# Reading mutations in a minibinder against an XkdN-like protein

The target is an XkdN-like protein from Lactobacillaceae, or possibly one domain of it. The binder is a helical miniprotein of 93 residues.

Target sequence: MADQVSIQDFIVKKENEKRELKFARFKSPFIVREITNDENEALQKSATKRVKNPKTGQLEPQVDQNLYVDLLLAKSVVQPDLQDAELQEAYGTMGDEAGTLRAMLKVSELNQITKTVTDFAGVTESVDSDVKAVKN

Starting binder sequence: SYKRELYKRFFKFVMGLEGFSEKQIKKIKKVIKKARKKAGKAVKEAEKEFLENPTKRSLLYFIGKLARLKDPKIFEEAVEEAEEILKKEKANQ

Predicted starting complex, target first:
């Protein structure tokens, strides 16, 4: 059994994946991209603060989930360009990529793009995708 | 608000330019580094973007980040200094 498994089975090129979301209020689709493991690690670090554990007295890392999702959205959305100064000025959200997205979208639209982006990170885990395909 | 109106004016001014000369870029980098030193790591990524790719886009992105700071003087000073640099070099580069 082990002799039939080659290390070459695990040497594959990563594909950058993108997805479009079409919302009726907008003429052009939103486009989100898959972030890399390195990018995701950097986002989690950026959203992490050190908080004192009251039981042990030690500083422990705590991820601010709201901030992490904001950073993830800002990094994942490639269309529109959330850093674009004209877009940010139009919504009054200077310097705030995630705030610009929230200002642009209705709750339902924001929920859909957030779900797509978070599922996209889960979908890039090959095990989850393969399990769903096999069970179908 | 005052910050939003100042940003809007600066945005329109910058977008009306053809681009930046090398001399202007060098001077604006000093403005950005000065402002980043005052603002701390909140604008470090935006500073890096301008230093690596000095364009209208990266400048406006950095200035927009400064507009989010509690202290309006950092934002106001950076806008004034950048405008002075960009107006002064318009005619002869």
């Amino acid at each position: 059994m082990a002799d039939q498994v080659s290390i070459q089975d695990f040497i594959v090129k990563k594909e950058n994946e993108k997805r479009e979301l079409k919302f009726a209020r907008f003429k052009s689709p939103f486009i989100v991209r898959e972030i890399t493991n390195d990018e995701n690690e950097a986002l989690q670090k950026s959203a992490t603060k050190r908080v004192k554990n009251p039981k042990t007295g030690q500083l422990e890392p705590q991820v601010d989930q709201n901030l992490y999702v904001d950073l993830l959205l800002a990094k994942s959305v490639v269309q529109p360009d959330l850093q674009d100064a004209e877009l940010q000025e139009a919504y009054g959200t200077m310097g705030d990529e995630a705030g610009t997205l929230r200002a642009m979208l209705k709750v339902s639209e924001l929920n859909q793009i957030t779900k797509t982006v978070t599922d996209f990170a889960g979908v890039t885990e090959s095990v989850d995708s393969d399990v769903k395909a096999v069970k179908n | 608000s005052y910050k939003r109106e100042l940003y809007k004016r600066f945005f329109k001014f910058v977008m009306g330019l053809e681009g930046f000369s090398e001399k202007q870029i060098k001077k604006i980098k000093k403005v950005i580094k000065k402002a980043r030193k005052k603002a701390g790591k909140a604008v470090k990524e935006a500073e890096k973007e301008f230093l690596e790719n000095p364009t209208k886009r990266s400048l406006l992105y950095f200035i927009g980040k400064l507009a989010r700071l509690k202290d309006p003087k950092i934002f106001e000073e950076a806008v004034e200094e950048a405008e002075e640099i960009l107006k002064k070099e318009k005619a002869n580069q």

The site centres on target residues Q83 to E97, which run through helices and loops. It includes the acidic D84, E86, E89, D96 and E97, the nonpolar A85 and M94, and the loop glycines G92 and G95. The starting binder faces it with helices 1 and 4.

The structures here are computed, so every effect on binding is a prediction and not a measurement. Each design is made from and compared with the reference, meaning the best design so far, which is initially the starting binder. All mutations are in the binder.

1. What does F11N+G64Y do, with one mutation in helix 1 and one in helix 4? Result: it is predicted to impair binding severely. In the reference, binder F11 rests against target A85 and E86, while G64 only grazes target M94 and G95. The variant has no reliable placement on the target. Losing an aromatic surface and crowding a close approach are both plausible causes, but this pair cannot separate them.

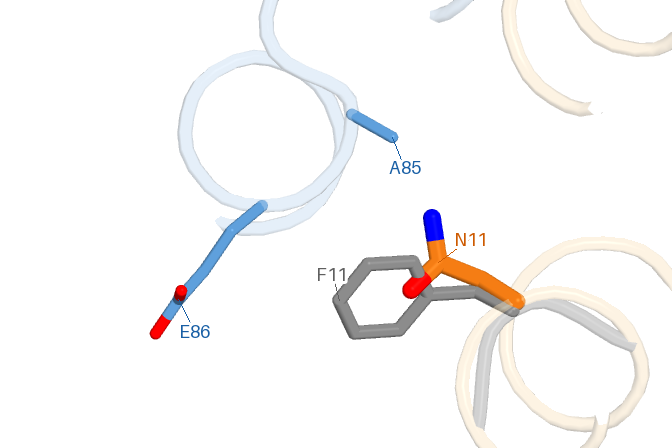
F11N overlaid on the reference pose near target A85 and E86, with the old side chain gray, the new one orange and target residues blue. Dashes in these pictures mark polar contacts in a single prediction; the text follows the consensus of the predictions, so the two can differ.

2. How does R68E, in helix 4, fare? Result: the mutation is predicted to be highly damaging. Binder R68 lies against target G95 and D96 and forms a salt bridge with D96. With glutamate, the model finds no convincing complex, probably because an attraction becomes a repulsion between two acids.

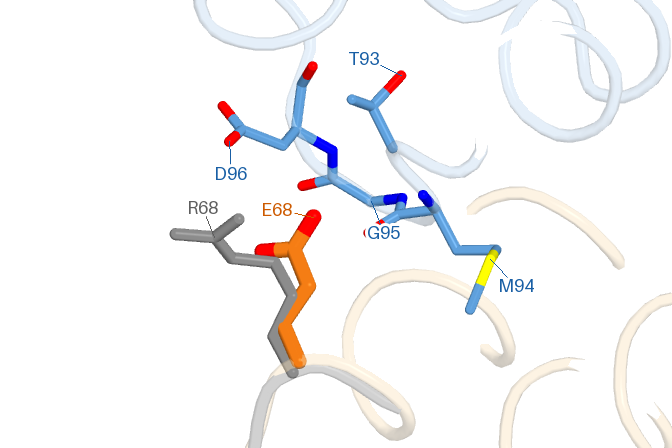
R68E overlaid on the reference pose near target T93, M94, G95 and D96.

3. What follows from R57N, also in helix 4? Result: this design is predicted to bind better and becomes the reference. Arginine forms a salt bridge with target D81 and a hydrogen bond with Q83, whereas asparagine bonds to the backbone of target A85. Binder R68 also gains a hydrogen bond to the target M94 backbone, while K8 loses its packing against target E89. The short amide may let helix 4 settle more favorably, outweighing the lost salt bridge.

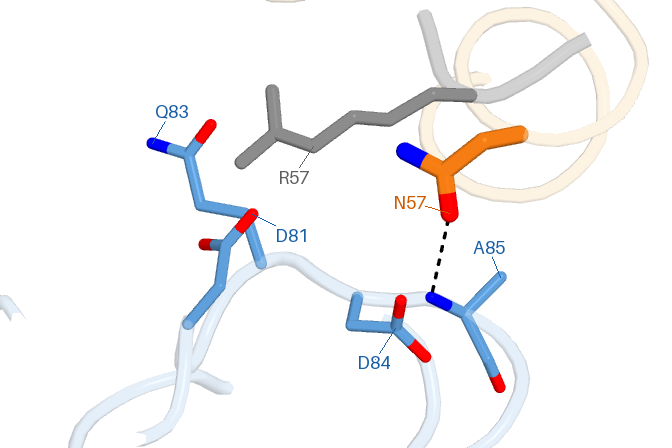
R57N with target D81, Q83, D84 and A85.

4. What happens with L17E+Y61R+G64S, spanning a loop and helix 4? Result: the combination is predicted to impair binding and is set aside. Binder position 17 has no lasting target contact in either form. Y61 contacts target Q83 and E97; arginine gives up E97 but pairs with target D81 and bonds to the Q83 backbone. S64 rests against target M94, which glycine only brushes. These contacts do not reveal which mutation is costly.

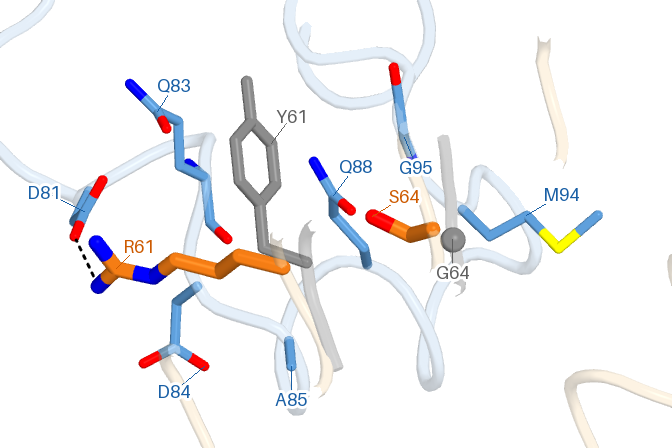
Y61R+G64S with target residues including D81, Q83, M94 and G95.

5. Does E45K, in helix 3, make a difference? Result: it is predicted to be tolerated, with no clear gain, so the reference stays. Glutamate makes no lasting target contact here, and lysine only just reaches target Q83. The added positive charge probably sits too far from the site's acids to matter.

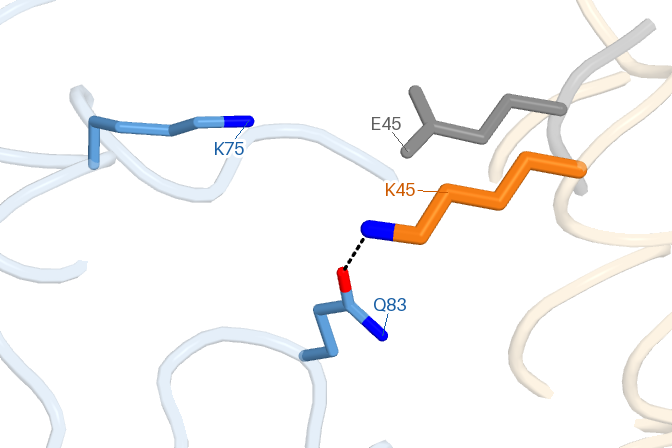
E45K with target K75 and Q83.

6. What is the effect of L60V, in helix 4? Result: the design is predicted to bind worse, and leucine stays. Both side chains rest on target A85, and binder N57 gains contact with that residue too, so the contacts do not explain the loss. Valine's shorter reach or its weaker preference for helices could be responsible.

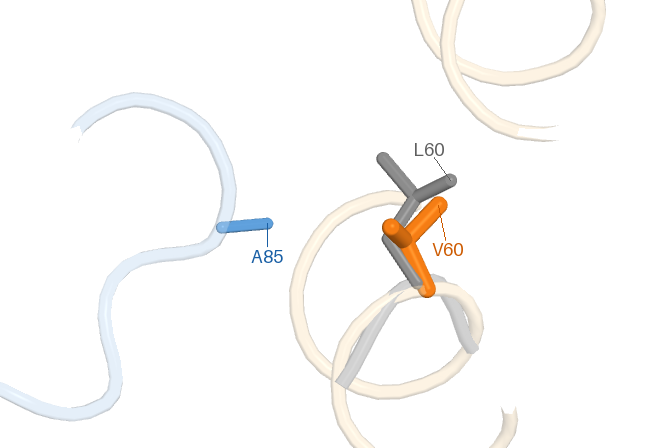
L60V with target A85.

7. How does helix 1 respond to F11H? Result: the substitution is predicted to be severely damaging. In the current reference, binder F11 spreads across target A85, E86 and E89. With histidine, the binder cannot be positioned with confidence. A smaller, more polar ring seems a poor match for the alanine methyl group and the carbon stems of the glutamates, a reading that also fits design 1.

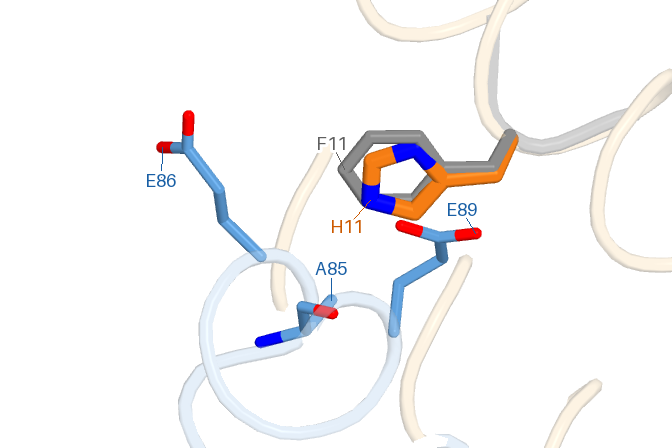
F11H with target A85, E86 and E89.

8. What does K65D do in helix 4? Result: binding is predicted to be much worse. Binder K65 lies against target G95, donates a hydrogen bond to its backbone and forms a salt bridge with target E97. The variant yields no dependable complex. Aspartate cannot donate that bond and probably repels E97.

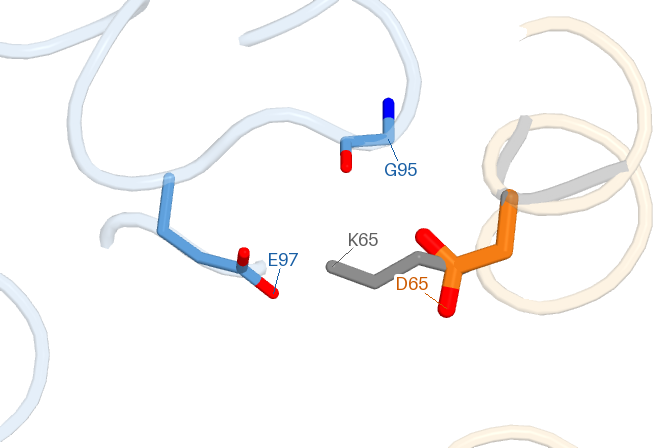
K65D overlaid on the reference pose near target G95 and E97.

9. How does Y61R fare on its own? Result: it is predicted to be roughly neutral, and the reference keeps tyrosine. Arginine again trades contact with target E97 for a salt bridge to D81 and a bond to the Q83 backbone. Among other shifts, binder R4 pairs with target E89, while R68 loses its bond to target M94. The loss in design 4 therefore seems to involve L17E, G64S or the combination.

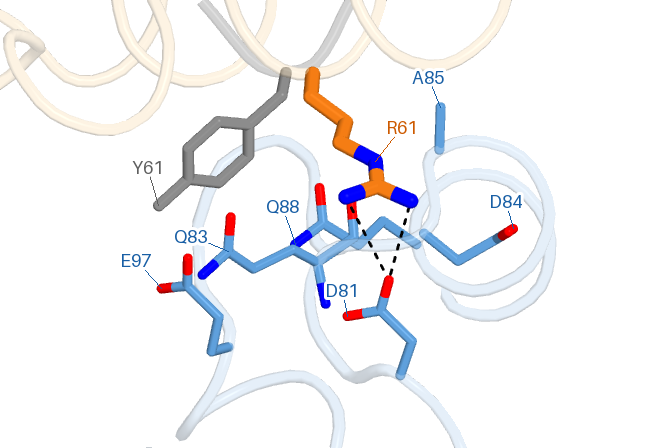
Y61R with target residues including D81, Q83 and E97.

10. What about K65E, in helix 4? Result: this mutation is predicted to impair binding greatly. No trustworthy arrangement remains once the lysine linking the binder to target G95 and E97 is replaced. Glutamate is longer than aspartate yet is also heavily penalized, which suggests that the trouble lies in charge and hydrogen bonding more than reach.

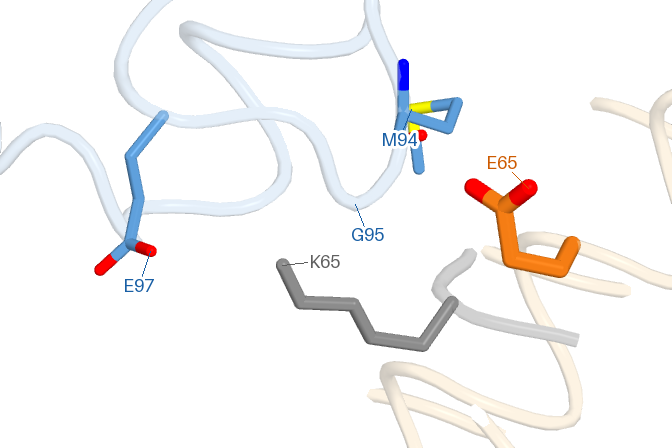
K65E with target M94, G95 and E97.

11. What comes of K8I+G64K, in helices 1 and 4? Result: the pair is predicted to be very damaging. Binder K8 only skims target E89, as G64 does target M94 and G95, yet the variant has no reliable binding mode. A glycine with little contact may still be leaving necessary room, which lysine would fill, though K8I could share the blame.

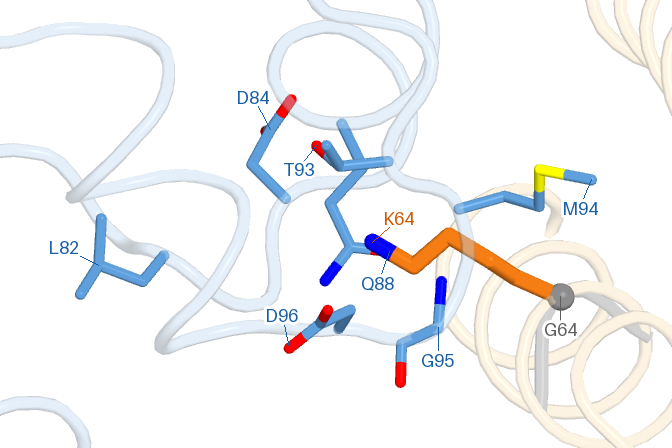
G64K overlaid on the reference pose near target residues including Q88, M94 and G95.

12. How does N57D+K65R, both in helix 4, compare? Result: it is predicted to bind far worse. Binder N57 and K65 bond to the backbones of target A85 and G95, respectively, and the variant cannot be placed reliably. Aspartate removes a hydrogen bond donor and adds an acid to an acidic neighborhood, while arginine keeps the charge but changes the shape. Either could matter, conservative as both look.

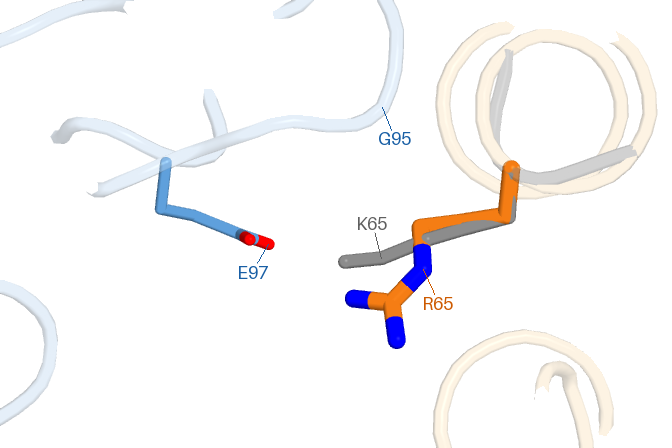
K65R overlaid on the reference pose near target G95 and E97.

13. What happens with R4L+K8H+E49S, in helices 1 and 3? Result: the set is predicted to be advantageous and becomes the reference. Binder L4 lacks arginine's bond to the target G92 backbone but rests on G92 and M94. H8 packs against target E89 and hydrogen bonds to it, where lysine hardly reaches. S49 gives up a faint contact with target Q83. Elsewhere, binder M15 meets target E86, and N57 and Y61 gain hydrogen bonds to target D84 and Q83, respectively. A closer overall fit may explain the gain, but no single mutation can be credited.

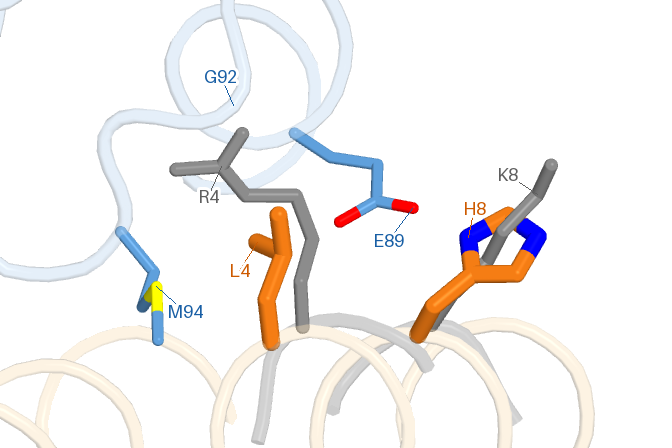
R4L+K8H with target E89, G92 and M94.

14. What does N57R+R68P do to helix 4? Result: a large loss of binding is predicted. Binder N57 bonds to target D84 and A85, and R68 bonds to the target M94 backbone while lying along G95 and D96. The variant gives no credible complex. It reverses the favorable mutation of design 3 and adds a proline, which cannot supply arginine's hydrogen bond and may distort the helix.

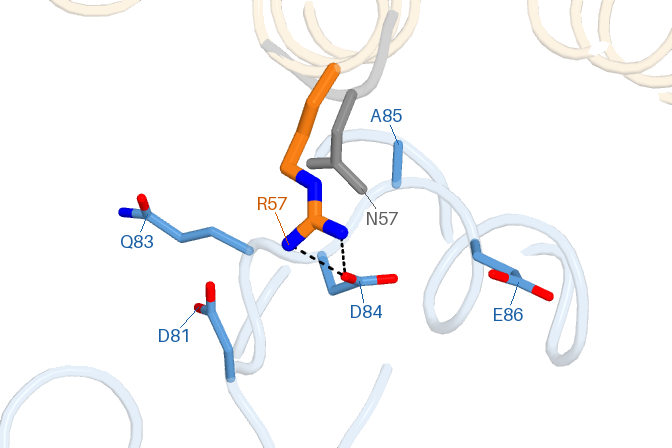
N57R with target D81, Q83, D84, A85 and E86.

15. How does M15K+G64T, in helices 1 and 4, turn out? Result: it is predicted to be strongly damaging. Binder M15 leans on target E86, and G64 sits beside target M94 and G95. The variant's position is uncertain, even though lysine might in principle pair with E86. Branched threonine may crowd the target loop, or the methionine contact may be missed.

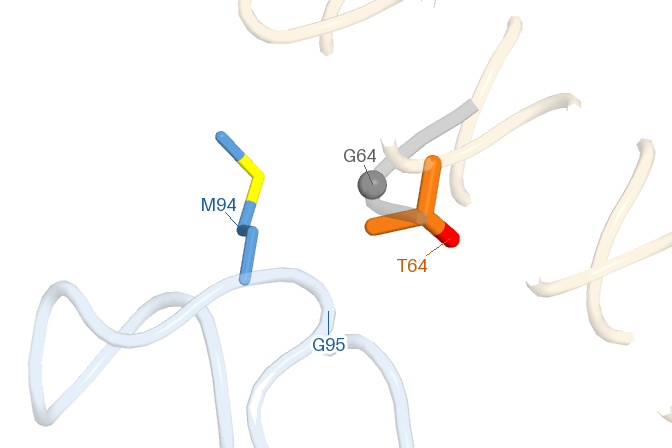
G64T with target M94 and G95.

16. What follows from L4R+S49N, in helices 1 and 3? Result: the pair is predicted to improve binding and is carried forward as the reference. The restored binder R4 drops leucine's contact with target G92, keeps M94 and forms a salt bridge with E89. N49 hydrogen bonds to target Q83, where serine has no lasting contact, and binder E45 bonds to Q83 as well. Binder N57 gains packing on target A85, while H8 loses its packing on target E89. The new polar links plausibly drive the gain, though neither mutation is tested alone.

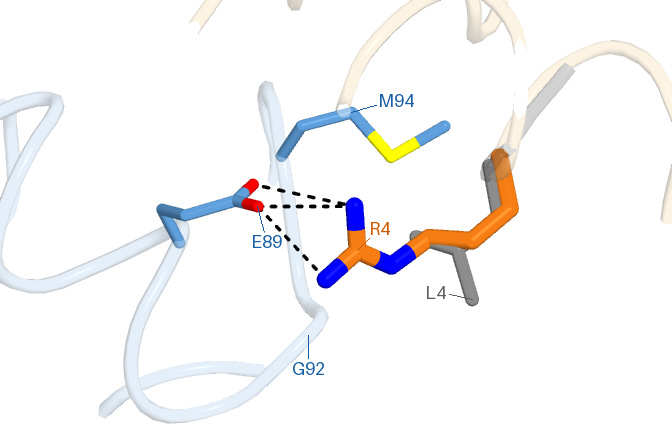
L4R with target E89, G92 and M94.

17. Does N57H, in helix 4, change the picture? Result: the design is predicted to bind much worse. Histidine keeps a hydrogen bond to target D84 and touches E86, but loses asparagine's packing on D84 and A85 and its bond to the A85 backbone. Arginine also lacks that backbone bond, which suggests that the precise fit of the amide matters here.

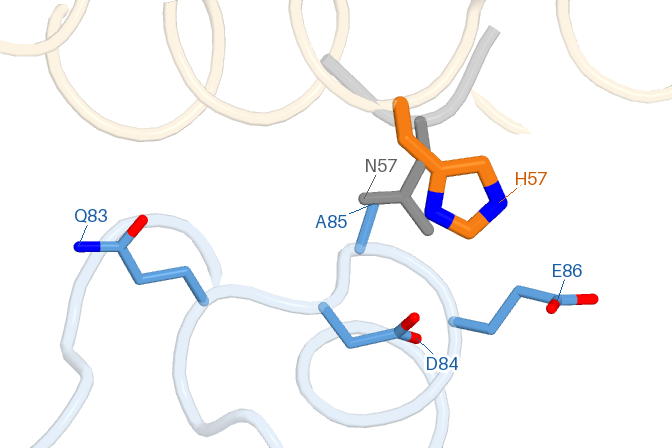
N57H with target Q83, D84, A85 and E86.

18. What is the effect of N53K, in a binder loop? Result: it is predicted to be tolerated, with binding about unchanged, and the reference stays. Neither side chain makes a lasting contact with the target, so the added charge probably has no partner.

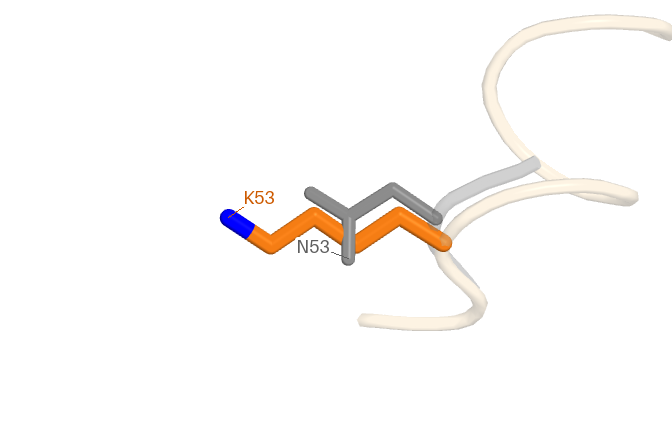
N53K, with no target residue close enough to be drawn.

The best of the series is design 16, which is predicted to bind far better than the starting binder. It differs from the start by K8H+E49N+R57N, since position 4 returns to arginine.

Final binder sequence: SYKRELYHRFFKFVMGLEGFSEKQIKKIKKVIKKARKKAGKAVKEAEKNFLENPTKNSLLYFIGKLARLKDPKIFEEAVEEAEEILKKEKANQ

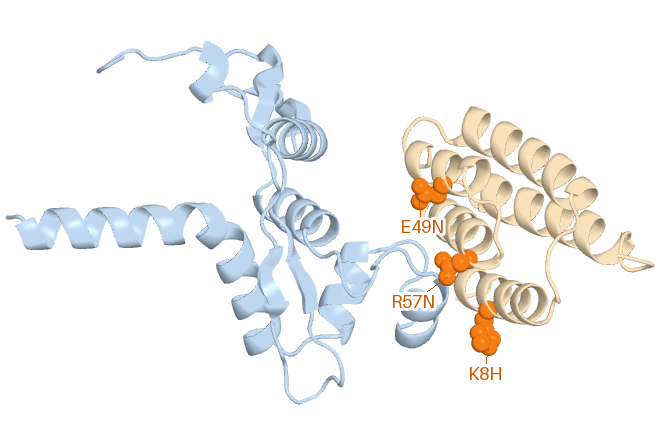
The final complex, with the target pale blue, the binder pale orange and the side chains that differ from the start as orange spheres.

What does this target want from a binder? Along binder helix 4, the predictions favor side chains that hydrogen bond to the target backbone. N57 engages target D84 and the A85 backbone, K65 links the target G95 backbone with E97, and R68 reaches the target M94 backbone beside D96. Leucine is preferred to valine at binder position 60. Y61 spans target Q83 and E97, although arginine is tolerated there.

On binder helix 1, the predictions favor a large nonpolar ring, F11, over target A85, E86 and E89. In the best design, binder R4 and H8 make polar contacts with target E89, M15 rests on target E86, and R4, Y7 and helix 4's A67 gather around target M94. From helix 3, E45 and N49 bond to target Q83. The individual worth of these supporting contacts is less certain.

The predictions argue against acids at binder positions 65 and 68 and against histidine at 11 or 57. Glycine is the safest choice at 64, since every design that replaces it fares worse, though always alongside other mutations. Extra lysines at 45 or 53 bring no predicted benefit, so positive charge appears useful against this acidic site only where it meets a specific partner.